# Designing a minibinder against SarZ

The target is the HTH-type transcriptional regulator SarZ from Gottschalkia purinilytica.

Target sequence: MENMEFVDTMRTLEDIYEKYEKRVSIQISNDDYNNLTYAETRTLYAIGYPEGKYMKQISEILGIASNTATVAVNRLEKKGLVKRELGLEDKRQFLISLTEDAKKLLDQVDKIFIDEMKRLFAPLSDTEILLLKNLLLKINSKY

Starting binder: EEEEELEEEIFLNQIFYELVQVLYKYRKNDKKKKKFLKEQKIFLEAQLKYMEQKLKEKREERAKQ

Modelled complex:
Amino acid sequence: MENMEFVDTMRTLEDIYEKYEKRVSIQISNDDYNNLTYAETRTLYAIGYPEGKYMKQISEILGIASNTATVAVNRLEKKGLVKRELGLEDKRQFLISLTEDAKKLLDQVDKIFIDEMKRLFAPLSDTEILLLKNLLLKINSKY
Amino acid sequence: EEEEELEEEIFLNQIFYELVQVLYKYRKNDKKKKKFLKEQKIFLEAQLKYMEQKLKEKREERAKQ
Repeated sequence: MENMEFVDTMRTLEDIYEKYEKRVSIQISNDDYNNLTYAETRTLYAIGYPEGKYMKQISEILGIASNTATVAVNRLEKKGLVKRELGLEDKRQFLISLTEDAKKLLDQVDKIFIDEMKRLFAPLSDTEILLLKNLLLKINSKY
Repeated sequence: EEEEELEEEIFLNQIFYELVQVLYKYRKNDKKKKKFLKEQKIFLEAQLKYMEQKLKEKREERAKQ
């Protein structure tokens, strides 16, 4: 017999996460100084640093087609947020890396995500937050 | 101080990452929600790696001072 309390718990967690994601998505869209879409923000984090990434790596990280990743990277390059360099291991391909402007921008974007996470957890004590993390880790460790 | 703030940010991000993984395992039979949760898992992992690299750099800068 399926445990109805378990189903309700999972649904509640799912609703909480979706509310968080929706709120962050709205705040990124409303941020006047970055002019980034949510998709562009995801692409910047996927590129990351310190090492540049080849286009195939970016598309695999994002789970999108190679041509879609190319379009996103080209847009970010035009915005001065990514740069291309010849690959060290494969000089026929370009490594894509973040510019300094992109790193400064992501520092601001990090605050948006973290502030929403803190807002969500505000009703919980530090002990309850740590317990939550430990319970999630226990579930994810093969159960 | 910047290191402590970043450590807190990583801690919070880790909780959300673990939560998304739990939800992803739960929703194996719902293609639409599974796709959304997979995209979120990938994104949170990328954010975590970004924050961890920032922390590494801050620790290295401190060691040189």

All structures and outcomes here are computed predictions, and none has been confirmed by experiment.

## The binding face of helix 1

Q: The binder's Glu9 sits near target Asp110, its Phe16 nestles among target Tyr17, Tyr20, Met117, Leu120 and Phe121, and its Lys33 pairs with target Glu14. Does mutating glutamate 9 to lysine, phenylalanine 16 to leucine and lysine 33 to arginine compromise predicted binding?

A: No, it matches the starting design, which remains the current lead. Leu16 keeps all those partners except Leu120, suggesting that a ring is optional here. Lys9 removes a like-charge pairing, and Arg33 forms its salt bridge with target Glu18 instead.

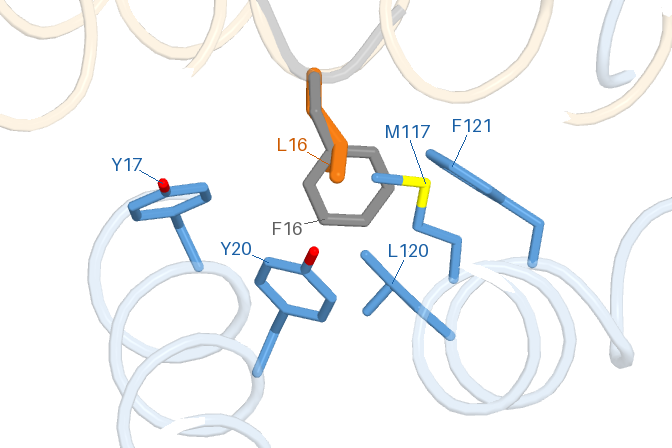
Phenylalanine 16 to leucine among target Tyr17, Tyr20, Met117, Leu120 and Phe121, with the old side chain gray, the new one orange and target residues blue. The close-ups each come from a single predicted structure, whose polar contacts are dashed; only those that persist from model to model count as bonds in the text.

Q: Binder Glu9 touches target Ile114, Leu12 lies against target Met117, Lys118 and Phe121, and Gln40 hydrogen-bonds to target Tyr17. Is a variant with glutamate 9 to glutamine, leucine 12 to phenylalanine and glutamine 40 to valine predicted to outperform the current lead?

A: No, it underperforms. Phe12 additionally reaches target Ile114 and Ile129, but Val40 cannot make the hydrogen bond. That loss, or crowding by the ring, may be responsible.

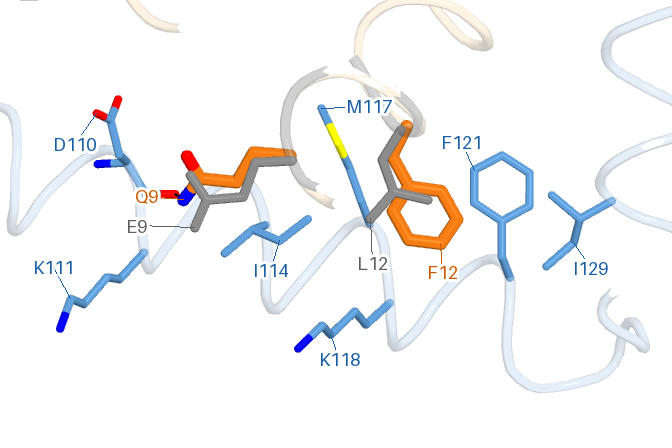
Leucine 12 to phenylalanine and glutamate 9 to glutamine near target Asp110, Ile114, Met117, Lys118 and Phe121.

Q: Binder Leu23 rests on target Leu13 and Glu14, Arg27 pairs with that glutamate, and Gln40 bonds to target Tyr17. Is my colleague right that leucine 23 to arginine, arginine 27 to lysine and glutamine 40 to valine weaken predicted binding?

A: Yes, greatly. No reliable bound arrangement emerges, so new contacts cannot be read. Putting a charge into a nonpolar contact at position 23 is one plausible cause.

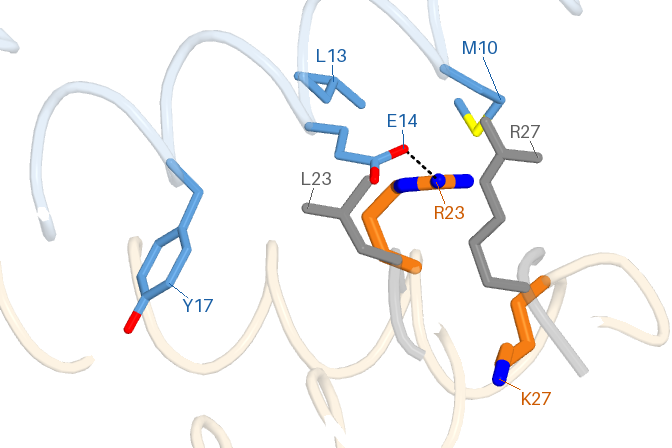
Leucine 23 to arginine and arginine 27 to lysine near target Met10, Leu13, Glu14 and Tyr17.

Q: Binder Asn13 grazes target Met117, Glu18 hydrogen-bonds to target Asn140, and Leu23 covers target Leu13 and Glu14. Do asparagine 13 to tryptophan, glutamate 18 to tyrosine and leucine 23 to histidine compromise modelled binding?

A: Yes, severely. Trp13 gains contact with target Phe113 and Ile114, but Tyr18 loses the bonds to Asn140 and His23 leaves target Leu13. Added bulk apparently cannot replace those interactions.

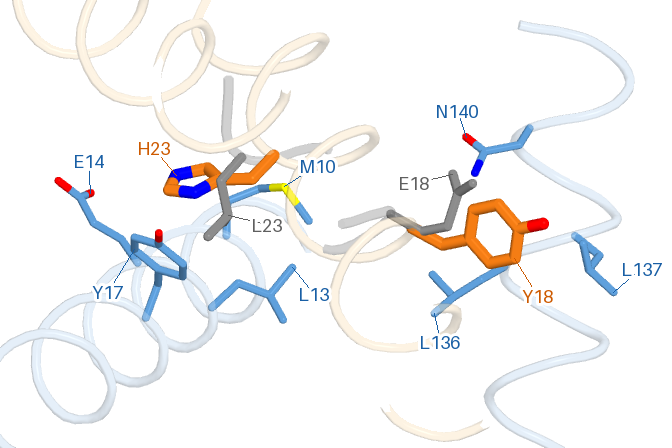
Glutamate 18 to tyrosine and leucine 23 to histidine, with target Leu13, Glu14, Leu136, Leu137 and Asn140.

## The rim around target Tyr49

Q: On helix 2, binder Tyr50, Lys54 and Glu57 all touch target Tyr49, and Lys54 also pairs with target Asp107 and Asp110. Does the variant with tyrosine 50 to lysine, lysine 54 to proline and glutamate 57 to leucine outperform the current lead in predicted binding?

A: No, they perform alike. Pro54 and Leu57 make no lasting contact, but Lys50 takes over both salt bridges while lying along target Tyr45, Tyr49 and Leu106, which may compensate.

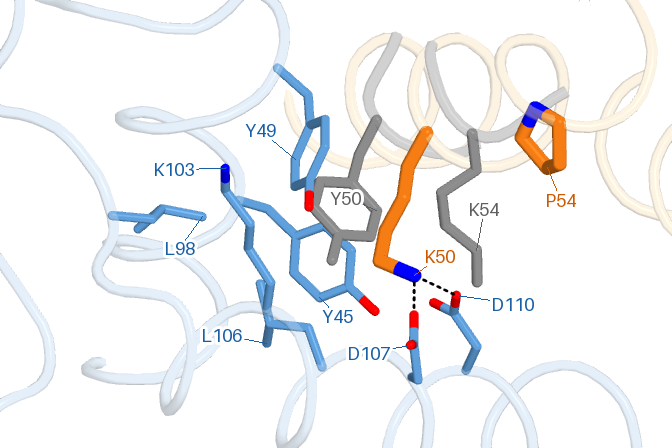
Tyrosine 50 to lysine and lysine 54 to proline near target Tyr45, Tyr49, Leu106, Asp107 and Asp110.

Q: Binder Lys25 bonds to the backbone of target Asn140, Arg27 pairs with target Glu14, and Gln53 touches target Tyr49 and Pro50. Do lysine 25 to glycine, arginine 27 to asparagine and glutamine 53 to tyrosine weaken predicted binding, as my colleague thinks?

A: No, it is comparable. Gly25 lets go, Asn27 hydrogen-bonds to Glu14, and Tyr53 stays on Tyr49. These edge positions seem forgiving.

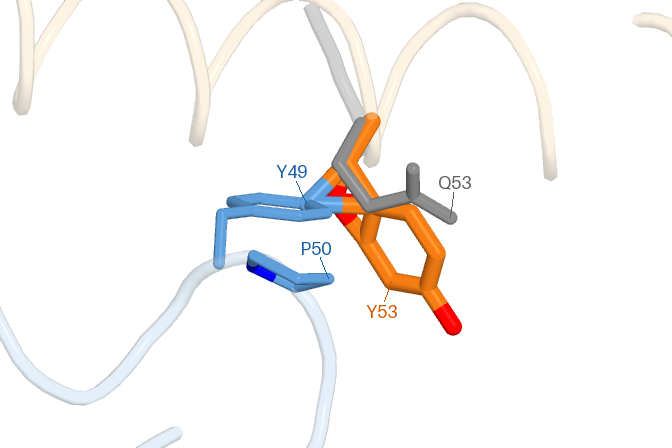
Glutamine 53 to tyrosine beside target Tyr49 and Pro50.

## The surface around target Tyr17

Q: Binder Phe16 and Gln40 both meet target Tyr17, while Gln53 touches target Tyr49 and Pro50. Do phenylalanine 16 to leucine, glutamine 40 to serine and glutamine 53 to tyrosine compromise expected binding?

A: No, the variant matches the current lead. Leu16 and Tyr53 keep most of the old contacts. Unlike valine, Ser40 preserves the hydrogen bond to Tyr17, hinting that a polar group matters there more than length.

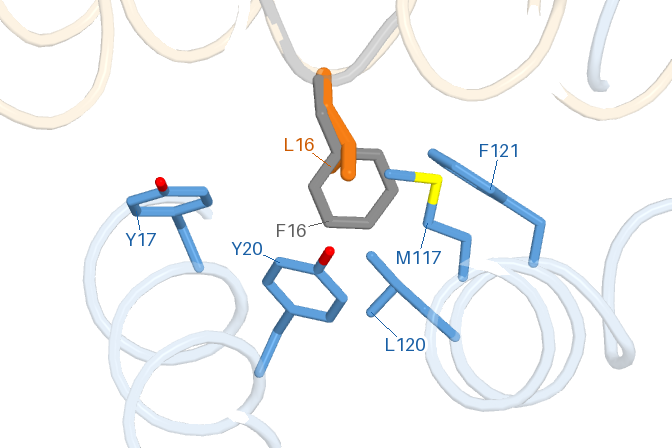
Phenylalanine 16 to leucine amid target Tyr17, Tyr20, Met117, Leu120 and Phe121.

Q: Binder Phe11 lies on target Ile129, Leu130 and Lys133, Leu19 on target Leu13, Tyr17 and Leu136, and Gln47 on target Tyr45 and Phe113. Do phenylalanine 11 to methionine, leucine 19 to phenylalanine and glutamine 47 to methionine give better predicted binding than the current lead?

A: No, the two perform alike. Met11 makes only faint contact, Phe19 trades target Leu136 for Ile16, and Met47 keeps both partners. These sites appear to accept different nonpolar shapes.

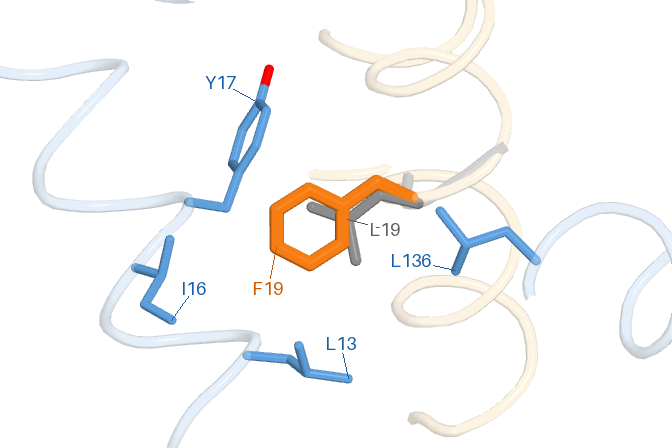
Leucine 19 to phenylalanine among target Leu13, Ile16, Tyr17 and Leu136.

Q: Binder Glu9 is close to target Asp110, Gln14 bonds to target Lys133, and Leu23 touches target Leu13 and Glu14. My colleague expects glutamate 9 to alanine, glutamine 14 to glutamate and leucine 23 to alanine to weaken binding. Does the prediction agree?

A: No, predicted binding is comparable. Ala23 loses target Leu13, while binder Glu14 forms a salt bridge with Lys133 and Ala9 removes a repulsion. Either a small nonpolar residue suffices at 23, or the gains mask its cost.

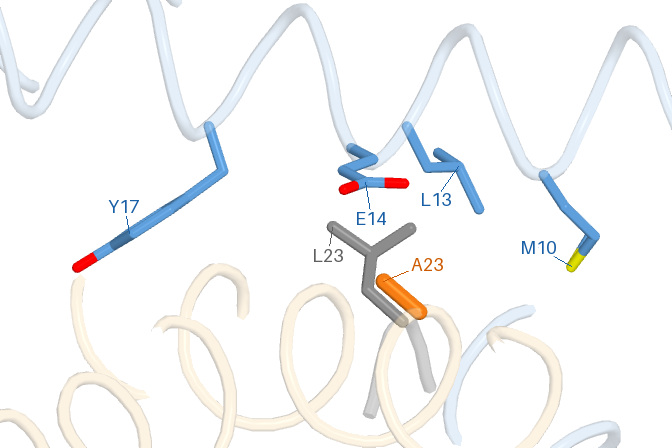
Leucine 23 to alanine near target Met10, Leu13, Glu14 and Tyr17.

Q: Binder Leu23 contacts target Leu13 and Glu14, Tyr26 covers target Phe6 and Met10, and Tyr50 lies on target Tyr45, Tyr49 and Leu106. Do leucine 23 to arginine, tyrosine 26 to methionine and tyrosine 50 to glycine compromise predicted binding?

A: Yes, by a wide margin. Met26 retains its partners, but Arg23 leaves Leu13 despite pairing with Glu14, and Gly50 only brushes Tyr49. Lost packing at either site could explain it, and glycine may also loosen the helix.

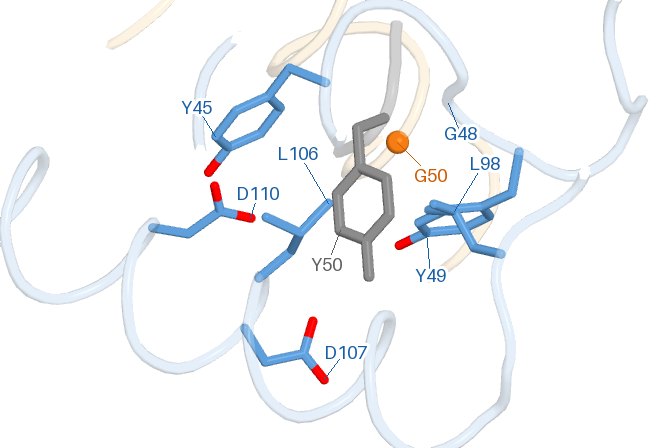
Tyrosine 50 to glycine near target Tyr45, Tyr49, Leu106, Asp107 and Asp110.

Q: Binder Phe16 fills the hollow by target Tyr17 and Phe121, Glu39 pairs with target Arg42, and Met51 touches target Asp110 and Ile114. Is the variant with phenylalanine 16 to leucine, glutamate 39 to glutamine and methionine 51 to glutamine predicted to outperform the current lead?

A: Yes, and it becomes the lead with all three mutations. Leu16 again loses only target Leu120, while both glutamines make just slight contact. The contacts do not explain the gain, and Leu16 has already appeared in variants that merely tied.

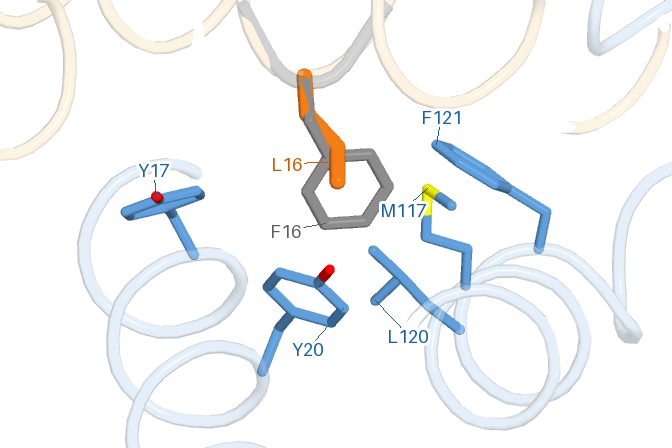
Phenylalanine 16 to leucine beside target Tyr17, Tyr20, Met117, Leu120 and Phe121.

Q: Binder Glu9 touches target Asp110 and Ile114, Gln40 bonds to target Tyr17, and Gln53 meets target Tyr49 and Pro50. Is my colleague right that glutamate 9 to phenylalanine, glutamine 40 to serine and glutamine 53 to tyrosine lower predicted affinity?

A: No, it is comparable to the current lead's. Ser40 and Tyr53 preserve their contacts, and Phe9 spreads onto target Phe113 and Met117. More contact evidently need not improve a design.

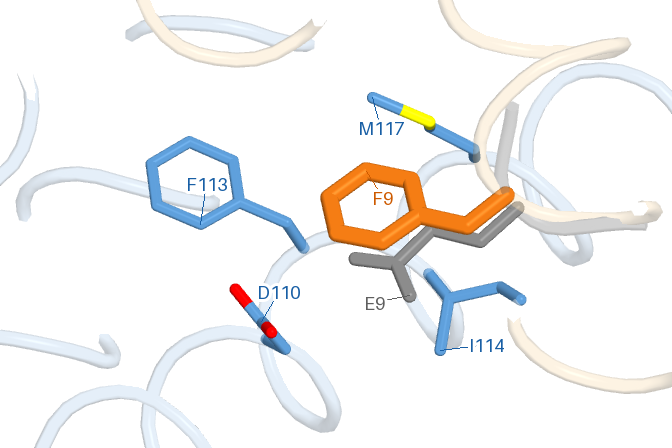
Glutamate 9 to phenylalanine near target Asp110, Phe113, Ile114 and Met117.

Q: Binder Leu19 touches target Leu13 and Leu136, Val20 touches target Tyr17, and Leu23 touches target Leu13 and Glu14. Do leucine 19 to phenylalanine, valine 20 to methionine and leucine 23 to glutamate compromise modelled binding?

A: Yes, they do. Phe19 moves off Leu136, Met20 stays on Tyr17, and Glu23 brings a negative charge close to Glu14. Since Phe19 was tolerated earlier, that repulsion is a likely contributor.

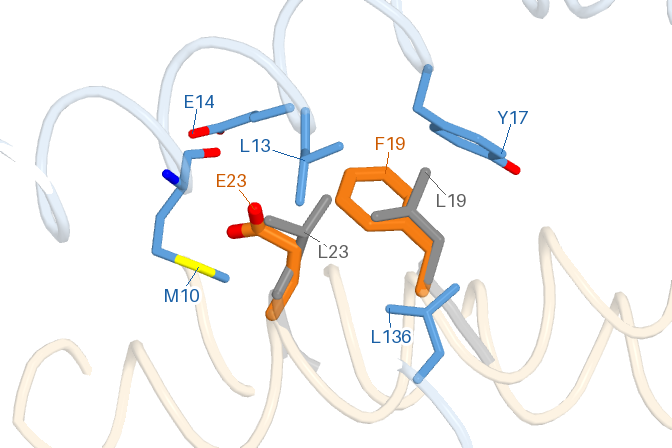
Leucine 19 to phenylalanine and leucine 23 to glutamate, with target Met10, Leu13, Glu14, Tyr17 and Leu136.

Q: Binder Leu16 meets target Tyr17, Tyr20, Met117 and Phe121, Val20 also meets Tyr17, and Leu23 covers target Leu13 and Glu14. Does the variant with leucine 16 to glutamine, valine 20 to alanine and leucine 23 to isoleucine outperform the current lead in predicted binding?

A: No, it underperforms. Gln16 hydrogen-bonds to Tyr20 but loses Tyr17 and Phe121. Ala20 stays on Tyr17, and Ile23 leaves Leu13. An amide probably suits the oily hollow poorly, though no mutation is isolated.

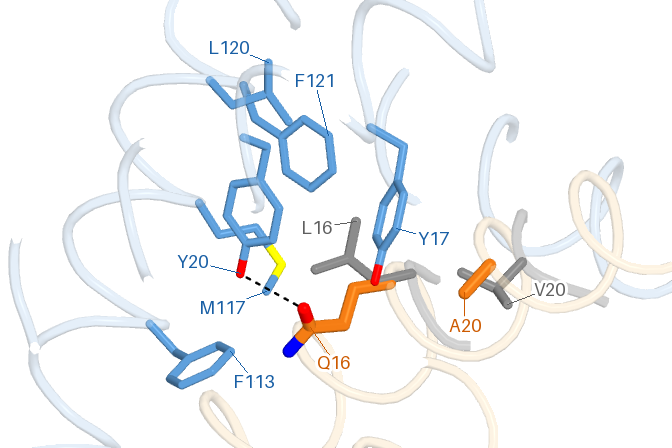
Leucine 16 to glutamine and valine 20 to alanine near target Tyr17, Tyr20, Met117 and Phe121.

Q: Binder Leu19 contacts target Leu13 and Leu136, Phe43 contacts target Arg42, Tyr45 and Phe113, and Leu44 contacts target Tyr17. Do leucine 19 to glycine, phenylalanine 43 to tyrosine and leucine 44 to glutamate weaken predicted binding, as my colleague suspects?

A: Yes, drastically, and the binder cannot be placed with confidence. Removing one nonpolar side chain while adding polarity to two others may disrupt the interface or the binder's own fold.

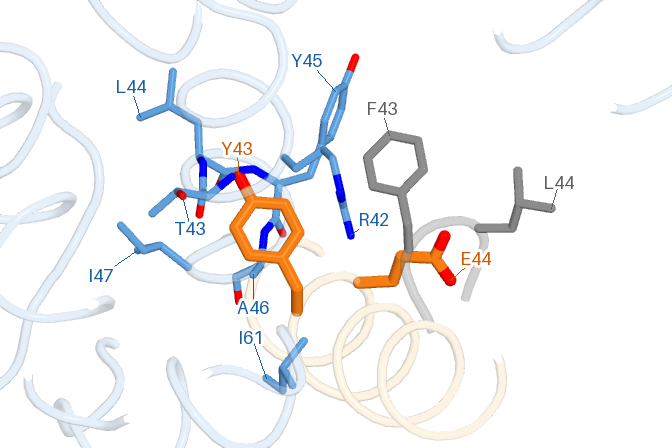
Phenylalanine 43 to tyrosine and leucine 44 to glutamate, overlaid on the earlier design's pose near target Arg42, Tyr45 and Ile61.

## The flanks of helix 1

Q: Binder Phe11 lies on target Ile129, Leu130 and Lys133, while Asn13 and Leu37 just graze target Met117 and Glu14, respectively. Do phenylalanine 11 to tyrosine, asparagine 13 to arginine and leucine 37 to phenylalanine compromise predicted binding?

A: No, they improve it, and all three carry into the new lead. Tyr11 keeps Ile129 and Lys133, Phe37 settles against Glu14, and Arg13 forms a salt bridge with target Asp110. Binder Glu9 now pairs with target Lys118 and no longer neighbors Asp110. Better charge matching may help, although the mutations are only tested together.

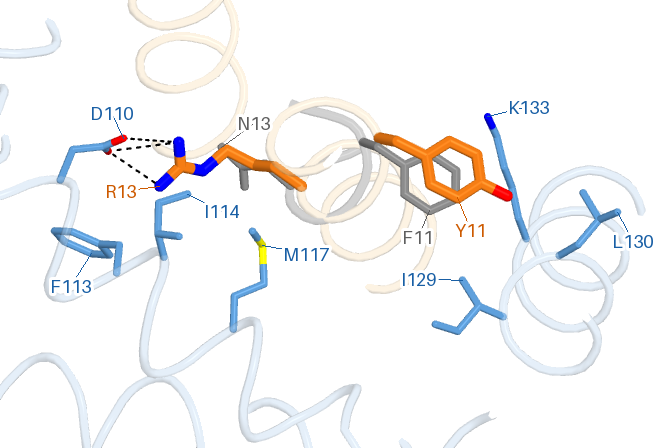
Phenylalanine 11 to tyrosine and asparagine 13 to arginine, with target Asp110, Met117, Ile129, Leu130 and Lys133.

Q: Binder Arg13 pairs with target Asp110, Val22 touches target Met10 and Ile139, and Leu23 touches target Leu13 and Glu14. Are arginine 13 to serine, valine 22 to alanine and leucine 23 to lysine predicted to outperform the current lead?

A: No, the variant falls far short. Ser13 loses the salt bridge, Ala22 loses its packing, and binder Glu9 returns beside Asp110. Lys23 keeps Leu13 and pairs with Glu14, but this apparently cannot offset the losses or the cost of confining a charge.

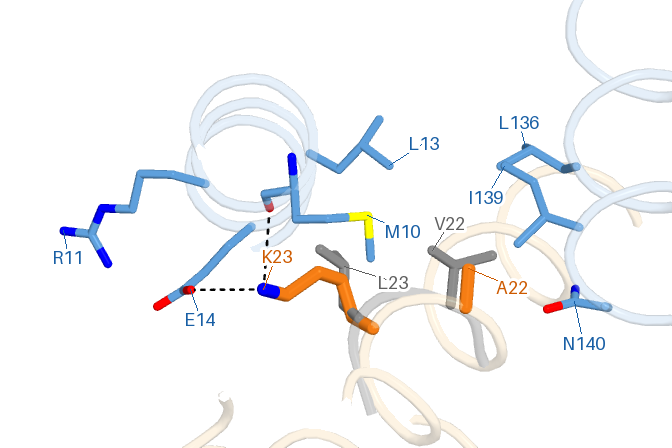
Valine 22 to alanine and leucine 23 to lysine near target Met10, Leu13, Glu14, Ile139 and Asn140.

## What SarZ wants from a binder

The best design carries Tyr11, Arg13, Leu16, Phe37, Gln39 and Gln51. It is predicted to bind far better than the start, with a confidently modelled interface.

Final binder: EEEEELEEEIYLRQILYELVQVLYKYRKNDKKKKKFFKQQKIFLEAQLKYQEQKLKEKREERAKQ

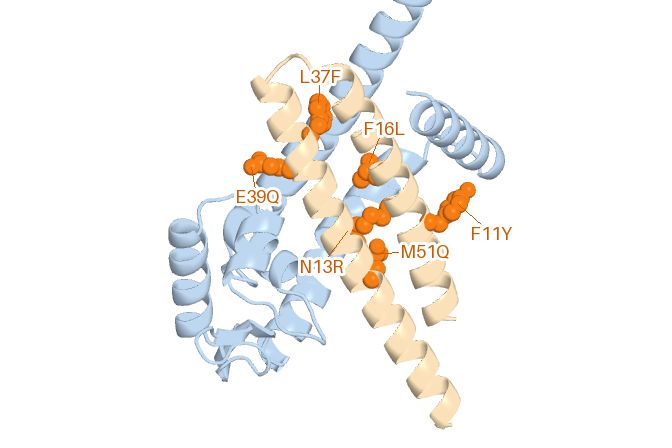
The final complex, with the target pale blue, the binder pale orange and side chains that differ from the start as orange spheres.

The predictions favor a nonpolar stripe on binder helix 1, at positions 12, 15, 16, 19, 20, 22 and 23, facing target Met10, Leu13, Tyr17, Met117, Phe121 and Leu136. Leucine is enough at 16. On helix 2, they favor keeping Phe43 and a substantial side chain at 50 against target Tyr45.

Around this core, the favored binder has Arg13 facing target Asp110, acidic residues near target Lys118, Glu18 bonding to target Asn140, and a hydrogen-bonding residue at 40 for target Tyr17. Binder positions 25, 53 and 57 look tolerant.

The clearest thing to avoid is a charged or polar residue at binder position 23, since every variant carrying one fares worse. Glutamine at 16, valine at 40 and glycine at 19 or 50 also look unfavorable, though each is seen only alongside other mutations.